The binder covers a patch of the target where helices, strands and loops meet, and where aromatic side chains lie among charged ones. The target is a pyridoxamine 5'-phosphate oxidase putative domain-containing protein from Candidatus Marsarchaeota group 2, possibly just one domain of it.

Target sequence: MAQKWKYAETFTPPAPVVKAKLCGQSVNLLVDTGFSGGVLIPFWMFERMSLLSYLTPDEYYAVMADTRKIRLYTATGVLTLGSKKHTVNTHSSPYIDKKIVGRDFLKRFLLTLNGPKSQLIVNYPTTNHEAVVSSFRL

The starting design is a helical minibinder of 93 residues: QNLRKKRALRKEDLKEFALRMREKFKELRKKVGDDEEDLFELEMKALRELRKEFKKEFKNYKMSEEERRKYIGAIFTFVIRGDRELFERYLNQ

Modelled complex:
Amino acid sequence: MAQKWKYAETFTPPAPVVKAKLCGQSVNLLVDTGFSGGVLIPFWMFERMSLLSYLTPDEYYAVMADTRKIRLYTATGVLTLGSKKHTVNTHSSPYIDKKIVGRDFLKRFLLTLNGPKSQLIVNYPTTNHEAVVSSFRL
Amino acid sequence: QNLRKKRALRKEDLKEFALRMREKFKELRKKVGDDEEDLFELEMKALRELRKEFKKEFKNYKMSEEERRKYIGAIFTFVIRGDRELFERYLNQ
Repeated sequence: MAQKWKYAETFTPPAPVVKAKLCGQSVNLLVDTGFSGGVLIPFWMFERMSLLSYLTPDEYYAVMADTRKIRLYTATGVLTLGSKKHTVNTHSSPYIDKKIVGRDFLKRFLLTLNGPKSQLIVNYPTTNHEAVVSSFRL
Repeated sequence: QNLRKKRALRKEDLKEFALRMREKFKELRKKVGDDEEDLFELEMKALRELRKEFKKEFKNYKMSEEERRKYIGAIFTFVIRGDRELFERYLNQ
């Protein structure tokens, strides 16, 4: 079932925000197609969710405001959208104060940013799996 | 006999420990340039050392597993950033 939200007024101008649960805890995640990872959260949330115990060696980076690149701590988390649970690469660093969702997760969906209606829509793809597989086998 | 008793944890004990670990990190940080992979490796080593030293330091204190995770996370952030106000906030989460 598609998920729909009005853009969040906590941003100026209002921005597309996914409202979900990450590891059982409510989070509001700004859609950021510039981020290559899955979900990026502040370190206090990362530690509260016990993710430090499940770090993976996956290499993800963030670029700070001073243009310096930092390597992110990465673990597998669970993101619940409505009633559906998704595994997701979850990232943080002591320097992170953002709550965003990036392309590593967003690529799984049909994403609509309807500016005139200030509406974010997240749809599951309706593409036939056999058709997609045949396309890649060419 | 107090065989089952452990010390009650005080925030000052955590702060004193955090300051010591911060000073150790600062000395090691001086020897590493700004390469993001070298910094990540240093931070990972600091985290492993922090967990080991925390276990030794607080072996005889009352502490739940959830409290341990909270404190280690808060202290690690302080060790890396040195932000005292953020550390206080994290301890109170």

All structures here are computed, and so are the effects on binding, none of which has been measured. Each round alters the current lead, the best design so far, and substitution positions always refer to the binder.

What happens with E to I at position 36, E to R at 37, R to Y at 81 and Q to E at 93? The two glutamates form salt bridges with target K69 and R71, the arginine hydrogen-bonds to the backbone of target P94, and the glutamine rests on target W44. The result is a predicted loss, with no reliable pose. Charge repulsion between binder R37 and target R71 may contribute, but no substitution can be singled out.

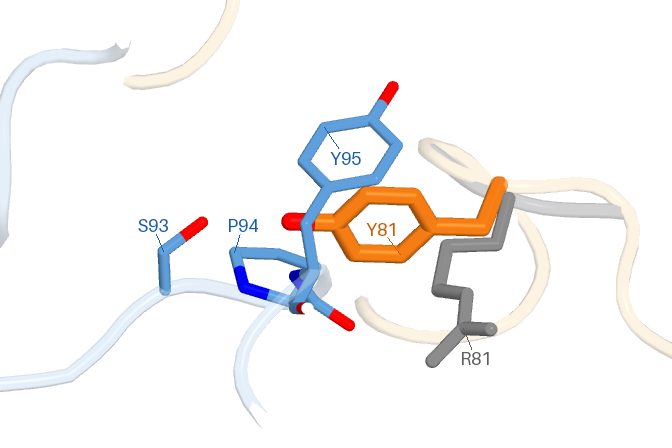
R to Y at position 81 is overlaid on the earlier pose, with the old side chain gray, the new one orange and target S93, P94 and Y95 blue. Here and below, any dashes link polar atoms that lie close in one sampled model; the text follows the consensus of the predictions, so the two can differ.

What about E to F at position 36 alone, where the helix 2 glutamate touches target Y61 and pairs with K69? Predicted binding is about the same, so the starting design stays. Phenylalanine lies against both residues, suggesting that the salt bridge is dispensable.

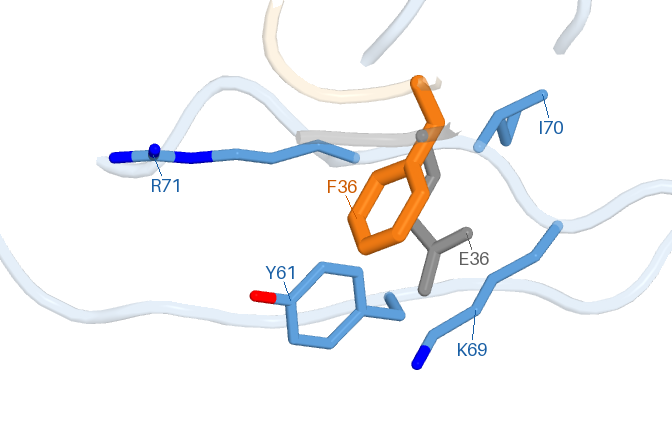
E to F at position 36 is shown with target Y61 and K69.

How does the binder fare with R to A at position 51, R to T at 69, R to V at 81 and Y to R at 90? In order, the old residues graze target L52, hydrogen-bond to S50, lie on P94 and Y95, and touch W44. This variant is predicted to bind more weakly and cannot be placed with confidence, perhaps because several contacts are disturbed together.

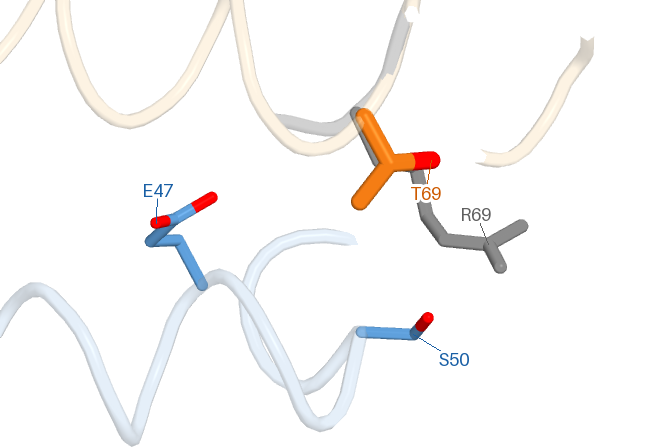
R to T at position 69 is overlaid on the earlier pose near target E47 and S50.

What follows from F to L at position 40, where the helix 2 ring sits against target R71 and Y73? It brings a predicted loss, and the pose becomes uncertain. A branched side chain may match the flat faces of arginine and tyrosine less well than a ring.

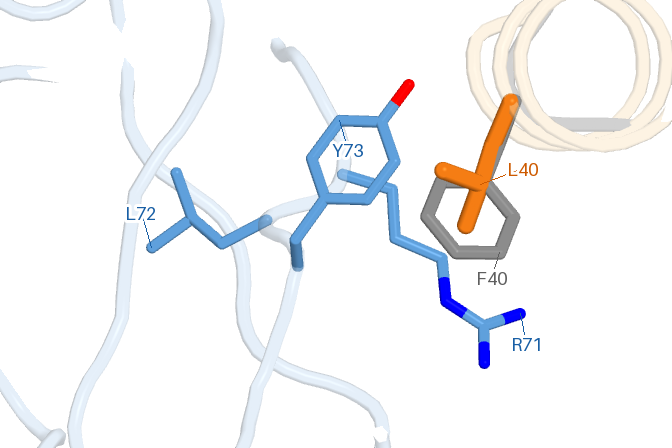
F to L at position 40 is overlaid on the earlier pose beside target R71 and Y73.

And F to H at position 40, facing the same target pair? This design is predicted to bind more tightly and becomes the current lead. Histidine keeps both contacts, while binder R89 gains a salt bridge to target D97 and binder R81 loses its backbone hydrogen bond. A smaller, polar ring plausibly suits this partly charged spot.

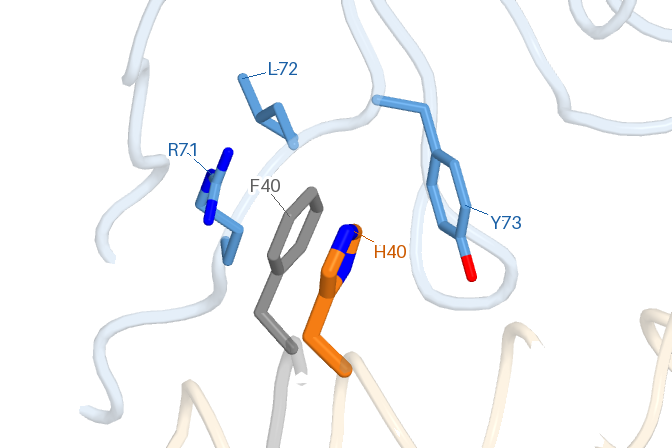
F to H at position 40 is shown with target R71 and Y73.

What comes of E to D at position 36, L to N at 47, R to E at 69 and I to L at 80? The originals pair with target K69, touch L52, hydrogen-bond to R48 and S50, and cover P94 and Y95, respectively. The predicted loss is large, and no dependable pose emerges. One possible cause is the new negative charge at binder position 69, near target E47.

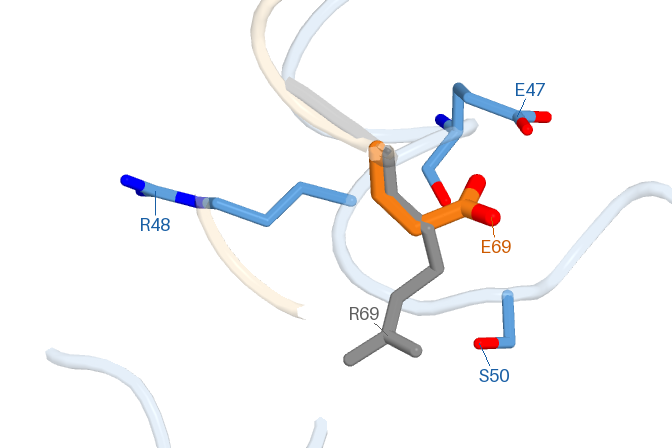
R to E at position 69 is overlaid on the earlier pose near target E47, R48 and S50.

What does R to K at position 89 do, given that this helix 4 arginine pairs with target D97? The prediction hardly moves, and arginine is kept. Lysine makes no lasting contact, but binder R81 regains its hydrogen bond to target P94, which may compensate.

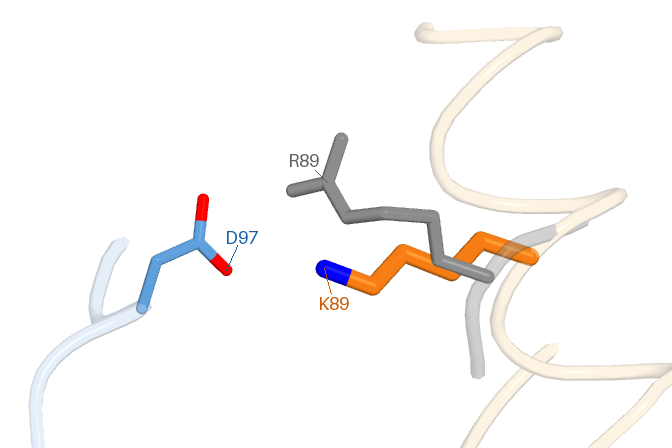
R to K at position 89 is shown with target D97.

How about F to Y at position 25, which has no steady target contact, with F to L at 76, which touches target F43 and P94 from helix 3? The pair gives a predicted gain and is carried forward. The tyrosine stays off the target and the leucine keeps only target F43, so the contacts do not explain the gain.

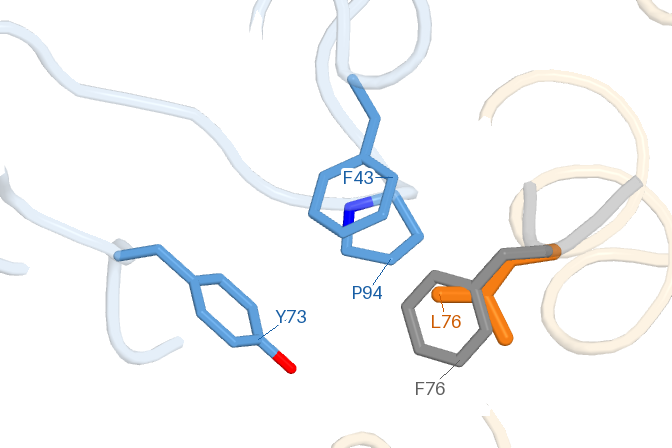
F to L at position 76 is shown with target F43, Y73 and P94.

What is the effect of L to I at position 86, where helix 4 leans on target D97? The variant is predicted to bind far more weakly, without a trustworthy pose. Isoleucine branches closer to the backbone, which may upset the helix or its packing.

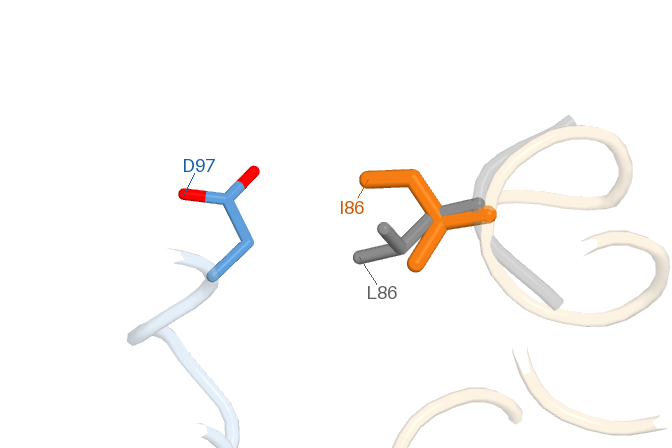
L to I at position 86 is shown with target D97.

What results from E to D at position 36, E to A at 37, A to L at 74 and Y to S at 90? The glutamates pair with target K69 and R71, the alanine grazes target W44, and the tyrosine touches W44 while hydrogen-bonding to target I96 and D97. Predicted binding is roughly level, and the current lead stands. The binder sits differently, with positions 36 and 37 disengaged, its L74 on target P94 and Y95, and its S90 on Y95. New packing may offset the lost polar contacts.

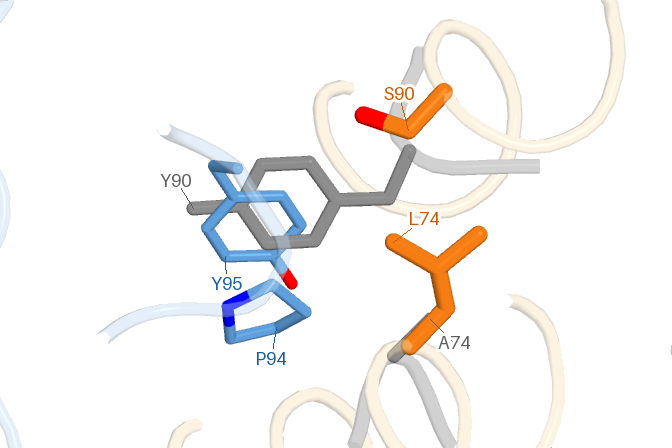
Y to S at position 90 and A to L at 74 appear near target P94 and Y95, with the old binder overlaid on the new pose.

What about E to A at position 43, which hydrogen-bonds to target Y73, together with I to Y at 80, which rests on target P94 and Y95? A large predicted loss follows, leaving the pose unresolved. The missing hydrogen bond, crowding by tyrosine, or both could be responsible.

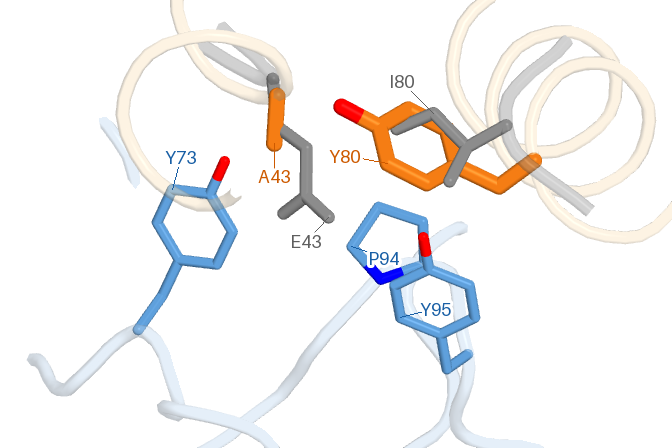
I to Y at position 80 and E to A at 43 are shown with target Y73, P94 and Y95.

How does I to V at position 80 alone affect that helix 3 contact with target P94 and Y95? It yields a predicted gain and joins the current lead. Valine keeps both partners, and binder R81 again hydrogen-bonds to the P94 backbone. Removing one carbon may let the helix settle closer.

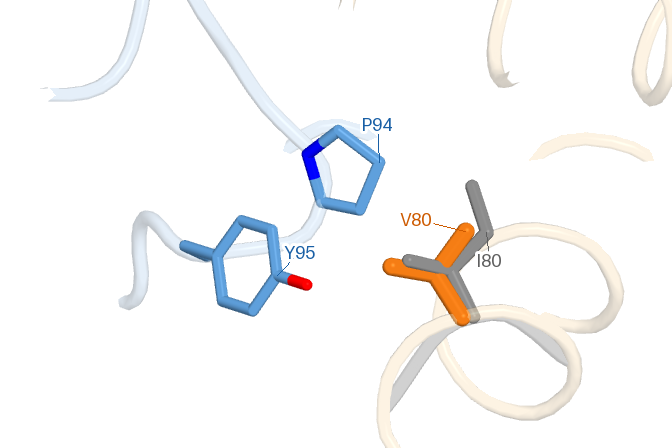
I to V at position 80 is shown with target P94 and Y95.

What happens with E to D at position 37, where glutamate hydrogen-bonds to target Y61 and pairs with R71, close to the like charge of target E59? Predicted binding is essentially unchanged, and glutamate stays. Aspartate preserves both polar bonds, so they seem to matter more than side-chain length.

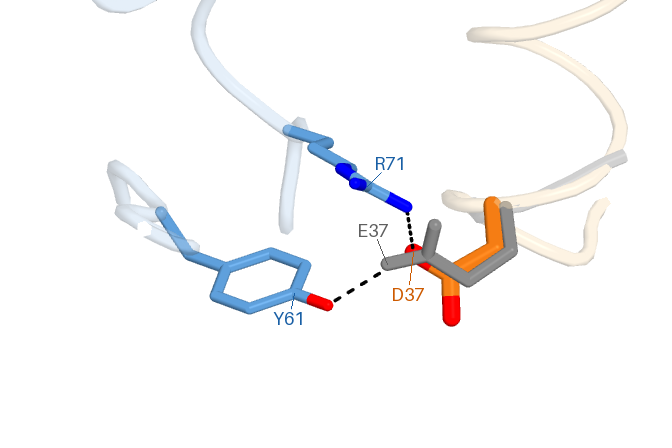
E to D at position 37 is shown with target Y61 and R71.

And E to R at position 37, with I to V at 72, R to Q at 89 and Y to K at 90? The first two old residues meet target R71 and E47, respectively, and the last two engage target D97. This combination is predicted to bind much more weakly. The pose shifts, putting binder R37 on target Y95, binder V72 on target P57 and binder K90 at the backbone of target S53, while position 89 loses contact. Giving up the polar anchors at both sites is a plausible cause.

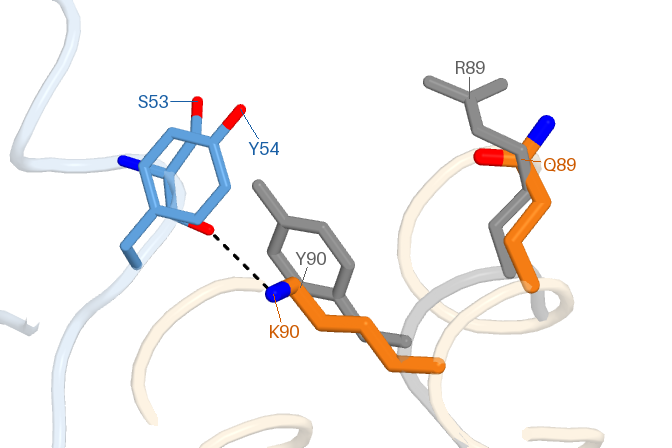
Y to K at position 90 and R to Q at 89 appear with target S53 and Y54, with the old binder overlaid on the new pose.

What comes of E to A at position 36, L to F at 42, E to Q at 66 and A to I at 74? The glutamates pair with target K69 and R48, the leucine has no steady partner, and the alanine skims target W44. The set is a predicted gain, and all four substitutions enter the current lead. Binder A36 nestles against target Y61 and I70 and binder I74 against W44, while positions 42 and 66 make little or no contact. Binder L39 also reaches target Y95, and binder H40 adds a backbone hydrogen bond to target Y73. Closer nonpolar packing may outweigh the lost salt bridges, though the credit cannot be divided.

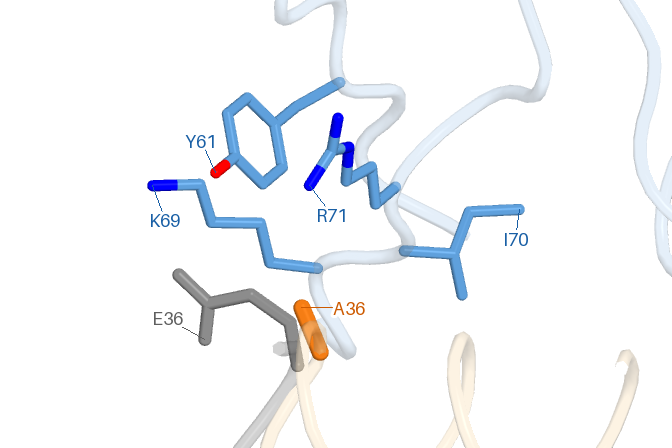
E to A at position 36 is shown with target Y61, K69 and I70.

How do L to I at position 39 and Q to S at 93 fare, replacing residues that lie on target Y95 and W44? They bring a large predicted loss. Isoleucine leaves Y95, serine only brushes W44, and binder R89 loses its salt bridge to target D97, although binder R81 picks one up. Poorer coverage of the two aromatic residues may be the reason.

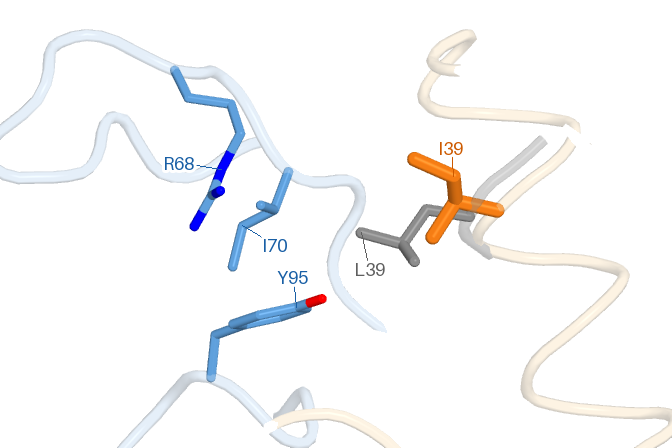
L to I at position 39 is shown with target R68, I70 and Y95.

What does E to D at position 43 do, where the helix 2 glutamate hydrogen-bonds to target Y73 and touches P94? The design is predicted to bind far more weakly. Aspartate bonds to target Y95 instead, and the backbone hydrogen bonds involving binder H40 and R81 disappear. Since the charge is the same, glutamate's reach is probably what counts.

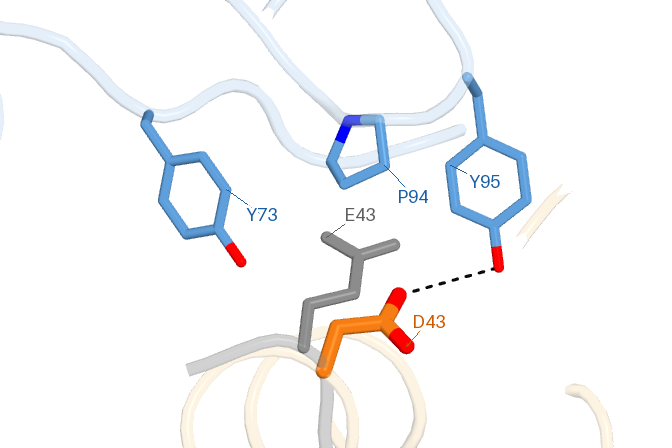
E to D at position 43 is shown with target Y73, P94 and Y95.

What if E to D at position 43 comes with R to K at 89, changing the partners of both target Y73 and D97? Against the current lead, this too is a large predicted loss. Both new side chains make only glancing contact, and binder A36 and L39 lose their packing. The shorter acid is the likelier cause, given how each substitution behaves alone.

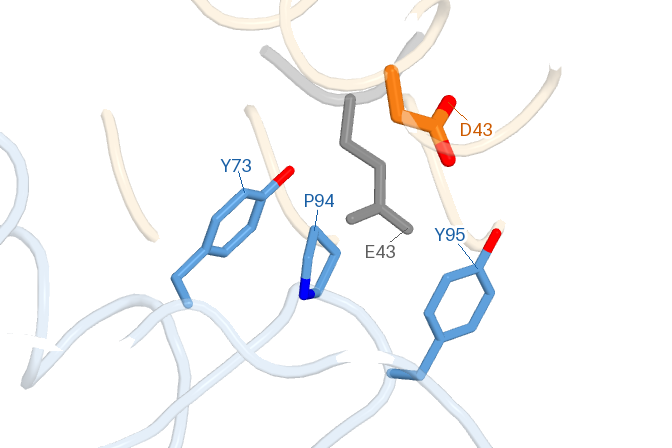
E to D at position 43 is shown in the paired variant with target Y73, P94 and Y95.

What follows from R to K at position 29, L to W at 39, Y to F at 90 and Q to M at 93? The first two old residues contact target Y95 and the others target W44, with the tyrosine also hydrogen-bonding to target D97. The variant is predicted to bind much more weakly. Positions 90 and 93 still touch W44, but 29 and 39 disengage, and binder A36 and E37 lose target Y61. The missing hydroxyl and the bulk of tryptophan could each contribute.

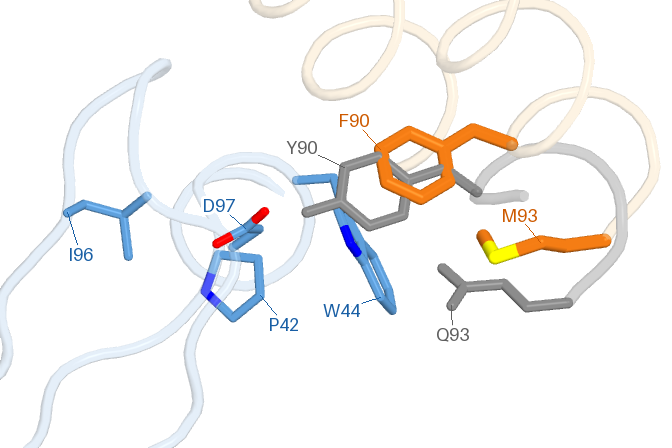
Y to F at position 90 and Q to M at 93 are shown with target W44, I96 and D97.

The best design overall is predicted to bind far more tightly than the start. It carries F to Y at position 25, E to A at 36, F to H at 40, L to F at 42, E to Q at 66, A to I at 74, F to L at 76 and I to V at 80.

Final sequence: QNLRKKRALRKEDLKEFALRMREKYKELRKKVGDDAEDLHEFEMKALRELRKEFKKEFKNYKMSEQERRKYIGIILTFVVRGDRELFERYLNQ

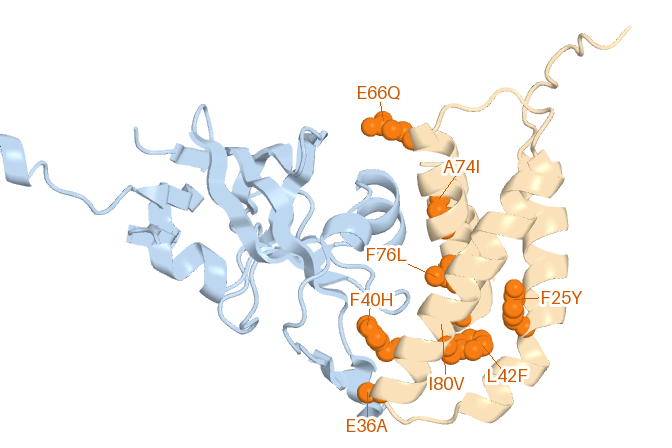
The final complex has the target in pale blue and the binder in pale orange, with side chains that differ from the start as orange spheres.

What, then, does this target want from a binder? The predictions favor a small polar ring at binder position 40 against target R71 and Y73, a full-length glutamate at 43 to reach Y73, a compact valine at 80 over target P94 and Y95, and leucine at 86. Either acid at 37 serves target Y61 and R71, while 36 needs no charge.

Less certainly, because the evidence comes from grouped substitutions, they favor alanine at 36, leucine at 39 on target Y95, leucine at 76 on target F43, and arginine at 69 by target E47 and S50. Binder I74, Y90 and Q93 cover target W44, and the tyrosine also bonds to target D97. The predictions argue against leucine at 40, aspartate at 43 and isoleucine at 86, and more tentatively against reversed charges at 37 or 69 and bulky rings at 39 or 80.